# Tuning a nanobody against a TPR repeat protein

Our target was a tetratricopeptide (TPR) repeat protein from Pseudoteredinibacter.

Target sequence: MSLDSNIAHQIEELCDRGYQLYDEQSYEAALRVFYQAWLKLPKPQAQYQQAAWVLTAIGDSYYKLSNYSQSIEALNSALHCPGGQLAFIHTRLAQAYYESGDKNSSAEHFQKAEEMDPKQTQKLAPKYRLFIKNNRLKR

Starting nanobody sequence: QVQLVESGGGLVQVGGSLRLSCVVSGSFGGYIFMGWYRQAPGKRREMVADIDRDGAIEYAGSVKGRFTISRDNAKKTSYLQMNNVKPEDTGVYYCRLELTGDYWGQGTQVTVSS

Here is the predicted structure of the unmutated complex.
């Protein structure tokens, strides 16, 4: 689905501002801005490529706040939007599932991320890399 | 609306140093990764270095220990510091942004002379 160009531009500007706050580690403030971007989308929002981008930003911000349940919810929603099948989303989902104790879902998403873009898993903290290695050996 | 402009390329002697910059202008839905790629004549474009928003870095094996990637998010700029350059470092260097789109700069030529 294509989106009105003025609305799309507004979403892009809000996301840029949200990521500036994110880079300052002001994740709660970033979330407020990303939710403003979400509210710009006409309903049903999930039909737009921009929804994937905004939901990714929301999920990533929740991850940084250690709110893994909200992170997982937003990131799973992003996967089902147009253009939402991104290796980064699978990587962050896998990390959030790992931290929340759902190791099976974690392993599934790490495998998908690695298949899509091997470099995604090579930069991860040692705990995730070891977990991925152990699960590859069980294939 | 998004533009990536590389600068800092040019002629450099073997063993010398050069600093490349990539400035992002415009707005877009987000950029998680900033990377540098290079292409020598007749060869495929290859990754040189990549840095994510958390500061995690990946280098190509051929440049590890000689090149350093960094980013300044306030200036929307990525830097590639090239030290101890070799003839095989000759090529066109491109910066790349990805997540919300796949954006490439126009490239800047680096030529290593003996």

Every structure and outcome here was predicted by computer, and none was checked at the bench.

## The CDR loops and the target's helices

Predicted affinity for the target after D54Y+T100E was reduced. In the starting design, our first reference, the binder's Asp54 in CDR2 formed salt bridges with target Lys64 and Arg92, while its Thr100 in CDR3 lay against target Trp53. The mutant could not be placed reliably. It had lost a negative charge near basic residues and gained one near an aromatic ring, and either change could have hurt.

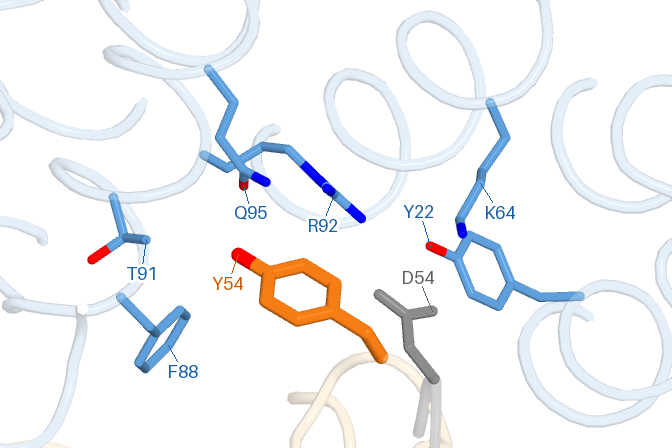
D54Y, with the old side chain in gray, the new one in orange, and target residues including Tyr22, Lys64 and Arg92 in blue. Dashes in these pictures mark polar contacts in a single prediction; the description keeps to bonds found in a majority of the models.

The I32G+D54N mutant showed poorer predicted binding. Glycine removed the CDR1 side chain that had rested on target Phe88, and asparagine kept roughly the shape of binder Asp54 without the charge needed for its salt bridges. No trustworthy pose emerged, and I could not separate the two losses.

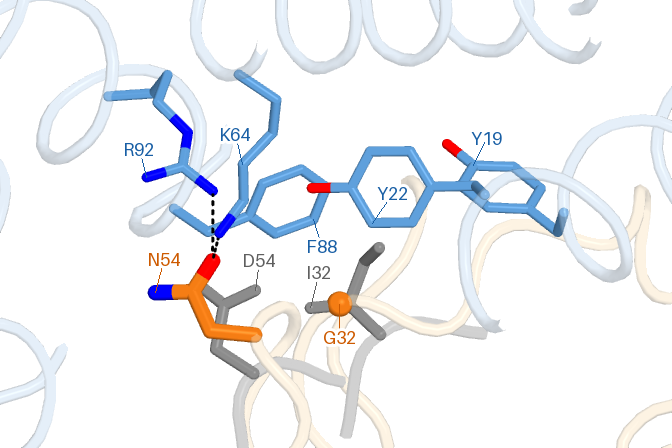
I32G+D54N near target Tyr19, Tyr22, Lys64, Phe88 and Arg92.

Once G29A+R53Q was made, the modelled interaction with the target was undermined. Binder Arg53 in CDR2 had done two jobs, lying against target Tyr19 and Tyr22 and pairing with target Asp23. Binder Gly29 in CDR1 had only grazed target Cys15, Tyr19 and Trp53. The mutant's placement was uncertain. A shorter, neutral glutamine could not have kept the salt bridge, though the alanine may have cost something too.

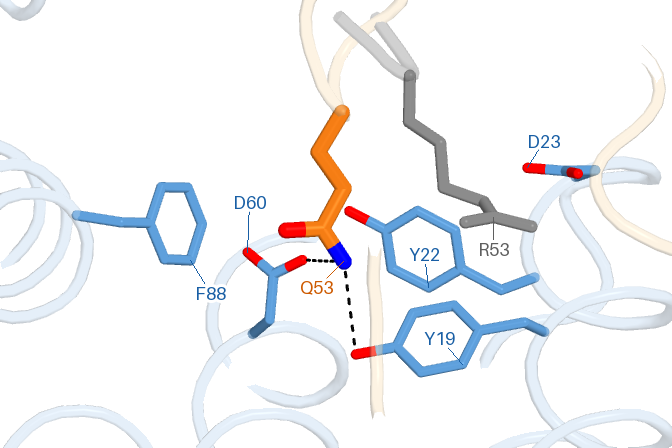
R53Q beside target Tyr19, Tyr22 and Asp23.

Next came S27P+G29D, and relative to the reference, predicted binding deteriorated. Both mutations fell in CDR1, where binder Ser27 had touched target Glu12. With no dependable pose, I could only speculate: proline may have constrained the loop, or the new aspartate may have been repelled by target Glu12 and Asp16.

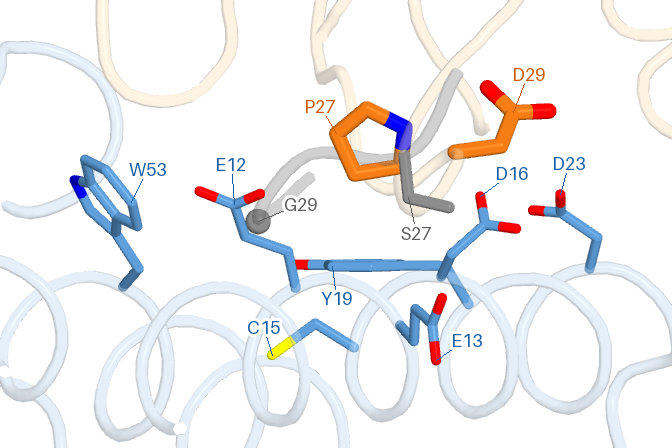
S27P+G29D laid onto the reference's pose, near target Glu12, Cys15, Asp16 and Trp53.

With D52P+T100I, the binder was predicted to hold the target less tightly. Its Asp52 in CDR2 had made only glancing contact with target Lys123, and its Thr100 had leaned on target Trp53. The new contacts could not be established. Proline might have distorted CDR2, so this pair told us little about isoleucine itself.

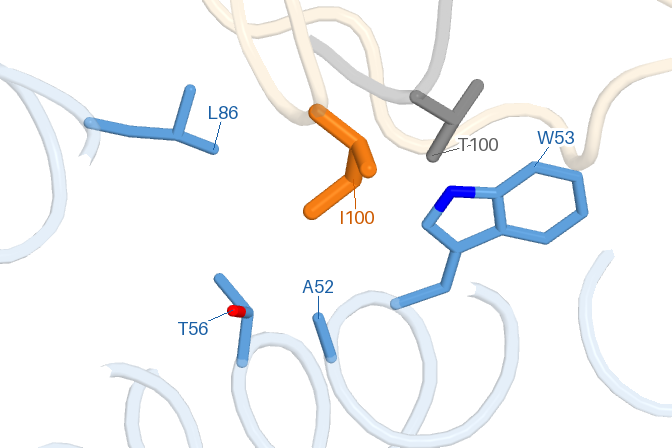
T100I among target Ala52, Trp53, Thr56 and Leu86.

I called A56G+L99P a winner for predicted binding. In CDR3, binder Leu99 had hardly reached target Leu86, whereas proline settled against both Leu86 and Phe88. In CDR2, trimming binder Ala56 to glycine gave up most of a contact with target Lys123. Elsewhere, binder Asp50 now touched target Lys119, and binder Arg96 no longer held its positive charge close to that lysine.

The better hydrophobic fit of proline was a plausible explanation, although neither mutation was tried alone. Both were carried forward in the new reference.

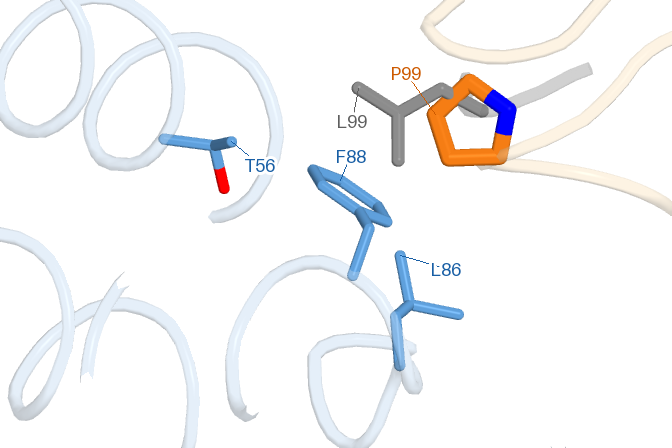
L99P beside target Thr56, Leu86 and Phe88.

## CDR1, CDR2 and the target's charged patches

Predicted affinity after F33L+D54R was sharply reduced. Binder Phe33 in CDR1 had rested against target Gln120 and Lys123, and leucine took away its ring. Arginine at binder position 54 put a positive charge where target Lys64 and Arg92 had met a negative one. Repulsion seemed likely, but there was no reliable complex in which to see it.

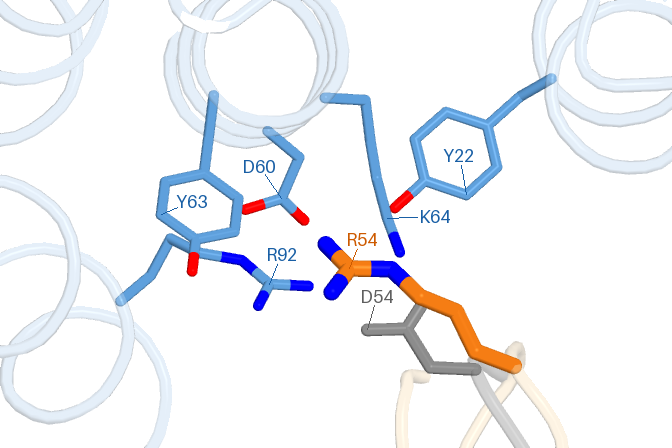
D54R laid onto the reference's pose, near target Tyr22, Lys64 and Arg92.

The D50E+D54G mutant showed much poorer computed binding. In CDR2, binder Asp50 had touched target Lys119 and formed a salt bridge with target Lys123. Glutamate kept that charge on a longer arm, while glycine removed the acid at binder position 54 altogether. The pose was unresolved, and both sets of charge pairs may have suffered.

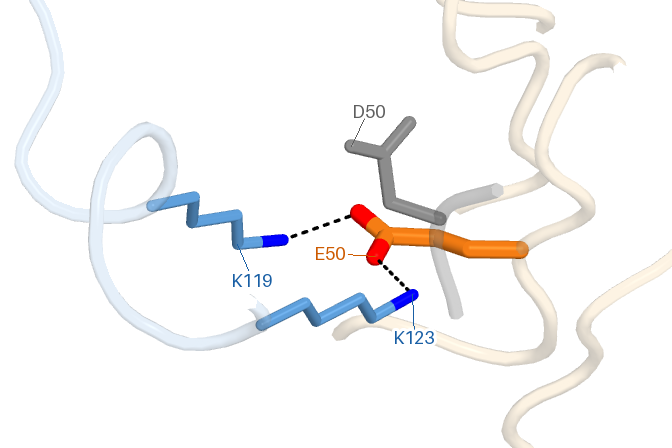
D50E with target Lys119 and Lys123.

Once F33W+G56Y was made, the predicted interaction was weakened. Binder Phe33 had contacted target Gln120 and Lys123, and binder Gly56 had just brushed the same lysine. Two larger aromatic side chains may have crowded that corner, although the mutant's position was too uncertain to show a clash.

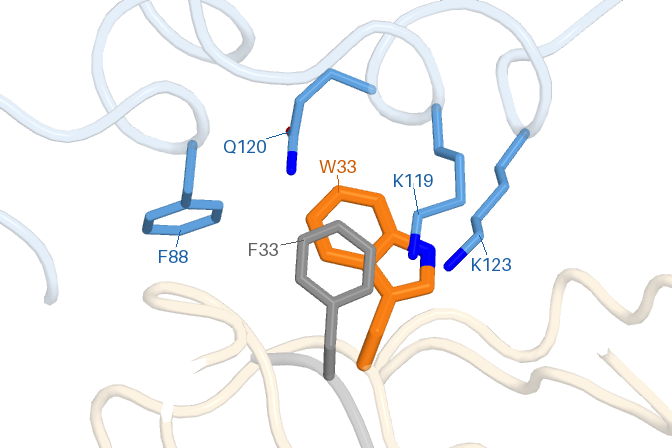
F33W near target Phe88, Lys119, Gln120 and Lys123.

For S27R, modelled binding deteriorated relative to the reference. Binder Ser27, which in this reference hydrogen-bonded to target Asp16, gave way to an arginine lying against target Glu12 and Trp53. Binder Phe28 also picked up target Cys15, and the backbone of binder Gly29 gained a hydrogen bond to target Asp16. These contacts did not explain the decline, a useful reminder that a busier interface need not be a better one.

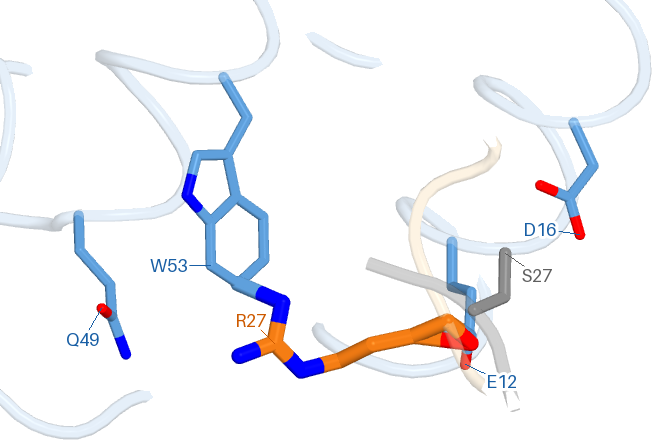
S27R among target Glu12, Asp16, Gln49 and Trp53.

With G29A+I32L, the binder was expected to bind far less tightly. Its Gly29 had skimmed target Cys15, Tyr19 and Trp53, and its Ile32 had sat on target Phe88. Mild as both mutations looked, they left no convincing pose. Perhaps CDR1 needed the backbone freedom of glycine, or the particular branching of isoleucine. G29A had now appeared in two losing pairs, but never by itself.

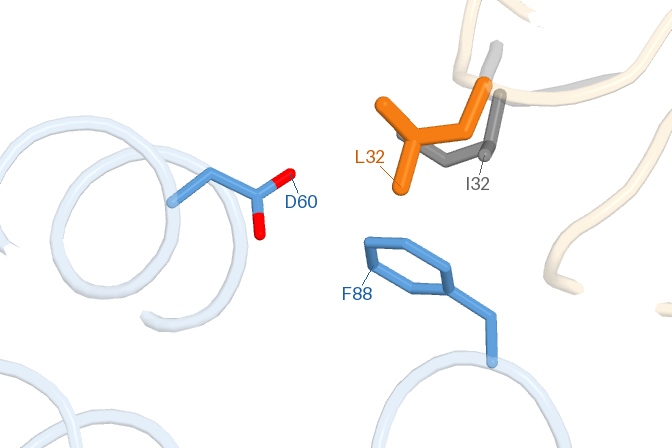
I32L with target Asp60 and Phe88.

I counted I57N+E58K a heavy loser for predicted binding. In CDR2, binder Ile57 had scarcely met target Lys123, while binder Glu58 lay against target Gln122. The mutant found no well-defined position. Swapping an acid for a lysine near target Lys119 and Lys123 could have been repulsive, and losing the isoleucine could have unsettled the binder's own packing.

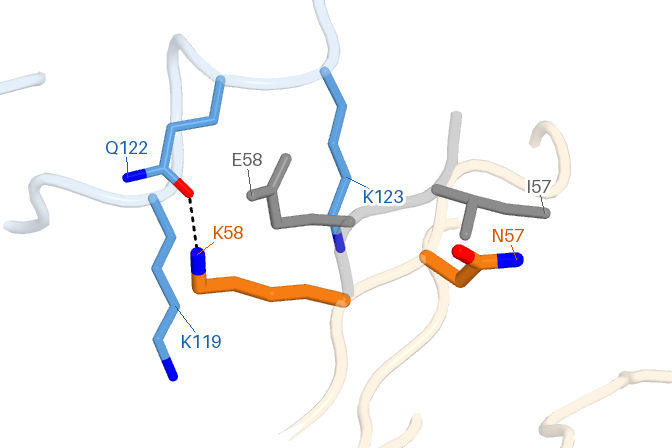
I57N+E58K near target Lys119, Gln122 and Lys123.

Computed affinity after D54E was reduced. Here binder Asp54, the partner of target Lys64 and Arg92, was changed on its own. Glutamate preserved the charge and added just one methylene group, yet the complex could no longer be modelled with confidence. I inferred that reach mattered here, and that a negative charge alone was not enough.

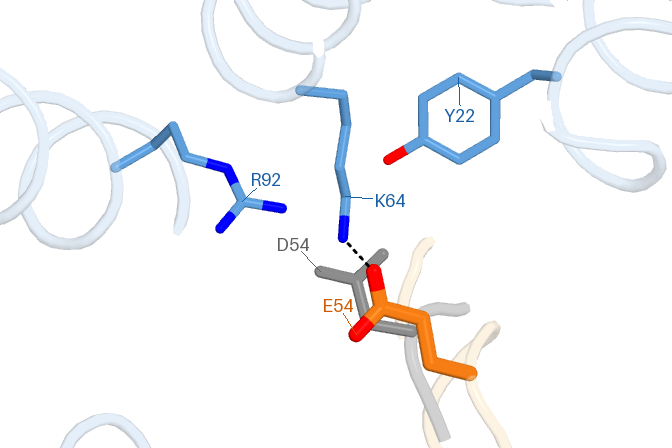
D54E beside target Tyr22, Lys64 and Arg92.

The F33W mutant showed far poorer predicted binding. Where binder Phe33 had fitted against target Gln120 and Lys123, tryptophan gave no credible arrangement, suggesting that its double ring was too bulky or badly shaped for the site. The drop had been smaller when G56Y accompanied it, for reasons the contacts did not reveal.

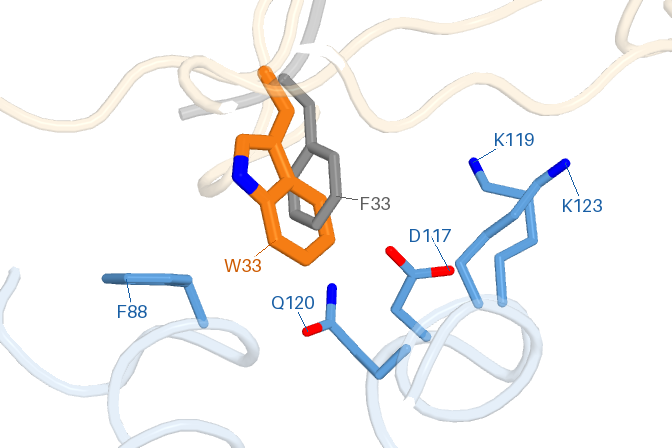
F33W among target Phe88, Asp117, Lys119, Gln120 and Lys123.

## The surface around target Trp53, Phe88 and Tyr22

Once T100F was made, the predicted interaction was greatly strengthened. Binder Thr100 had touched only target Trp53, but phenylalanine spread across target Ala52, Trp53, Thr56, Leu86 and Phe88. This single mutation earned the credit, probably because a broad ring covered that largely nonpolar patch better than a small polar side chain could.

There were trades elsewhere. Binder Asp54 gained packing against target Tyr22 but lost its salt bridge to target Arg92. Target Lys119 lost both its contact with binder Asp50 and a salt bridge with binder Glu98. Those links were evidently affordable losses, and T100F joined A56G+L99P in the reference.

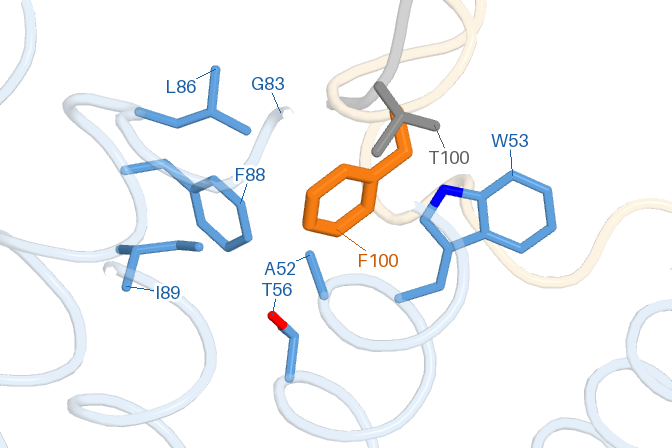
T100F among target Ala52, Trp53, Thr56, Leu86, Phe88 and Ile89.

For F33Y, predicted binding stayed about level with the reference. Binder Phe33 by now rested on target Phe88, and tyrosine kept that contact while also reaching target Lys123. Binder Glu58 picked up target Gln122, but packing was lost between binder Asp54 and target Tyr22, and between binder Phe100 and target Phe88. The gains and losses seemed to cancel, and the reference stayed as it was.

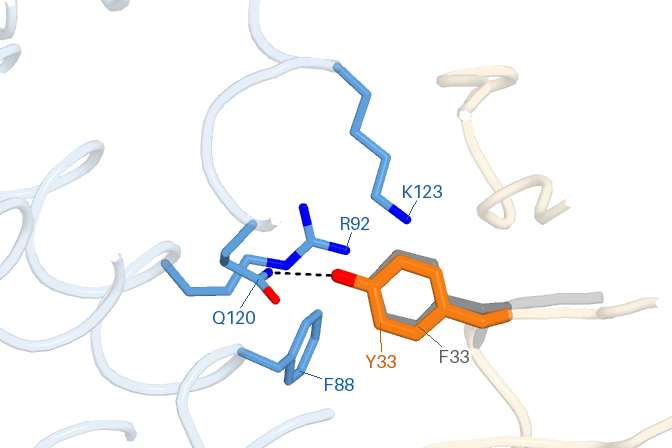
F33Y near target Phe88, Arg92, Gln120 and Lys123.

With F28L+D54N, the binder was modelled as binding less tightly. Its Phe28 in CDR1 had lain against target Trp53 and made a backbone hydrogen bond to target Asp16, whereas leucine merely brushed target Glu12 and Asp16. Asparagine at binder position 54 kept a hydrogen bond to target Tyr22, but lost the packing against Tyr22 and Lys64 and the salt bridge to that lysine.

In return, binder Asp52 paired with target Arg92, binder Phe33 reached target Lys123, and binder Arg53 met target Tyr22. Apparently these did not compensate, though I could not assign the decline to one mutation.

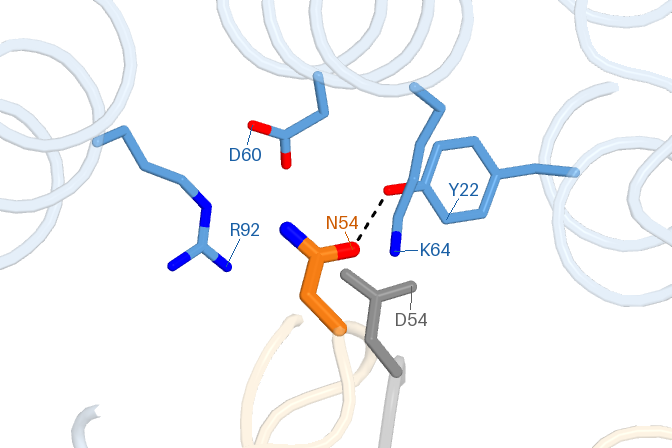
D54N beside target Tyr22, Asp60, Lys64 and Arg92.

I called G30H+F33Y a winner for predicted binding. In CDR1, binder Gly30 had been only marginally in touch with target Trp53, and histidine supplied a ring to lay against it. Binder Tyr33 again spanned target Phe88 and Lys123. Binder Phe28 let go of target Trp53, while the backbone of binder Gly29 hydrogen-bonded to target Asp16, and binder Ile32 and Arg53 gained contacts with target Tyr19 and Tyr22, respectively.

Because F33Y alone had been neutral on the same reference, the gain pointed to G30H, either by itself or in cooperation with the tyrosine. Both were kept.

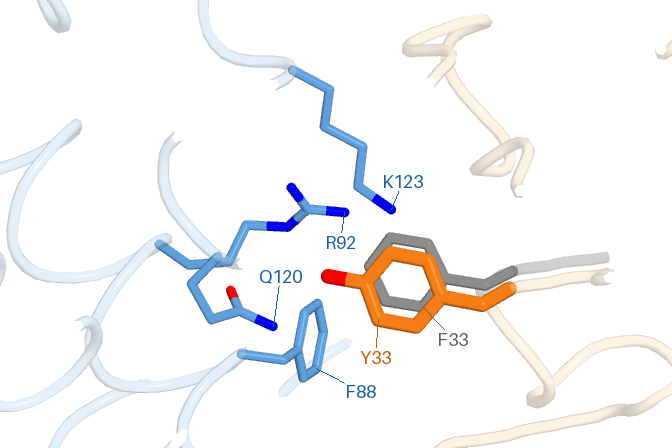
F33Y with target Phe88, Arg92, Gln120 and Lys123.

## The interface as a whole

The best design overall carried G30H+F33Y+A56G+L99P+T100F. It was predicted to bind far better than the starting nanobody, and its interface was modelled with confidence.

Final sequence: QVQLVESGGGLVQVGGSLRLSCVVSGSFGHYIYMGWYRQAPGKRREMVADIDRDGGIEYAGSVKGRFTISRDNAKKTSYLQMNNVKPEDTGVYYCRLEPFGDYWGQGTQVTVSS

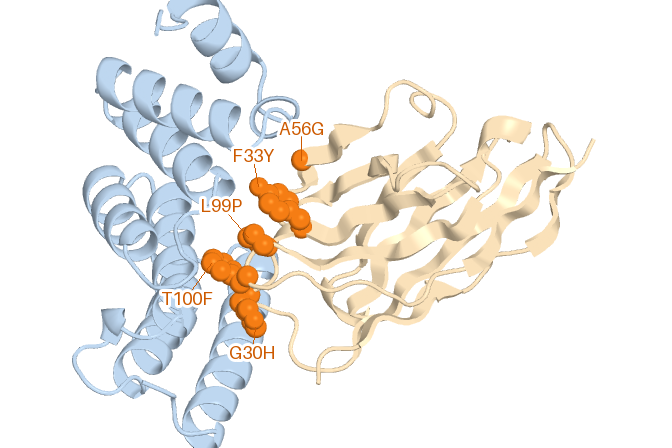
The whole final complex, with the target in pale blue, the binder in pale orange, and the side chains that differ from the start as orange spheres.

So what did this target want from a binder? Most clearly, the predictions favored rings against its nonpolar surface. Binder Phe100 covered target Ala52, Trp53, Thr56, Leu86 and Ile89. Binder Pro99 met target Leu86 and Phe88, and binder His30 met target Trp53, although each of those two arrived with a partner mutation. Binder Ile32 bridged target Tyr19 and Phe88, and binder position 33 suited either phenylalanine or tyrosine.

Around that surface, the predictions favored keeping complementary polar groups. A short acid at binder position 54 engaged target Lys64 and Tyr22, binder Asp50 paired with target Lys123, and binder Arg53 paired with target Asp23 while lying against the nearby tyrosines. The CDR1 backbone hydrogen-bonded to target Asp16, and binder Glu58 rested against target Lys119 and Gln122. The binder's framework took part too, with Asn73 on target Asp23 and Met47 on target Lys119.

As for what to avoid, the single mutants argued against tryptophan at binder position 33, glutamate at 54 and arginine at 27. More tentatively, since the evidence came from pairs, the predictions disfavored removing or reversing the binder's charges at 53, 54 and 58, lengthening its Asp50, replacing its Phe28, Gly29 or Ile32, and putting proline at 27 or 52. They favored a binder that covered the patch around target Trp53 and Leu86 more fully while keeping its well-matched charges in place.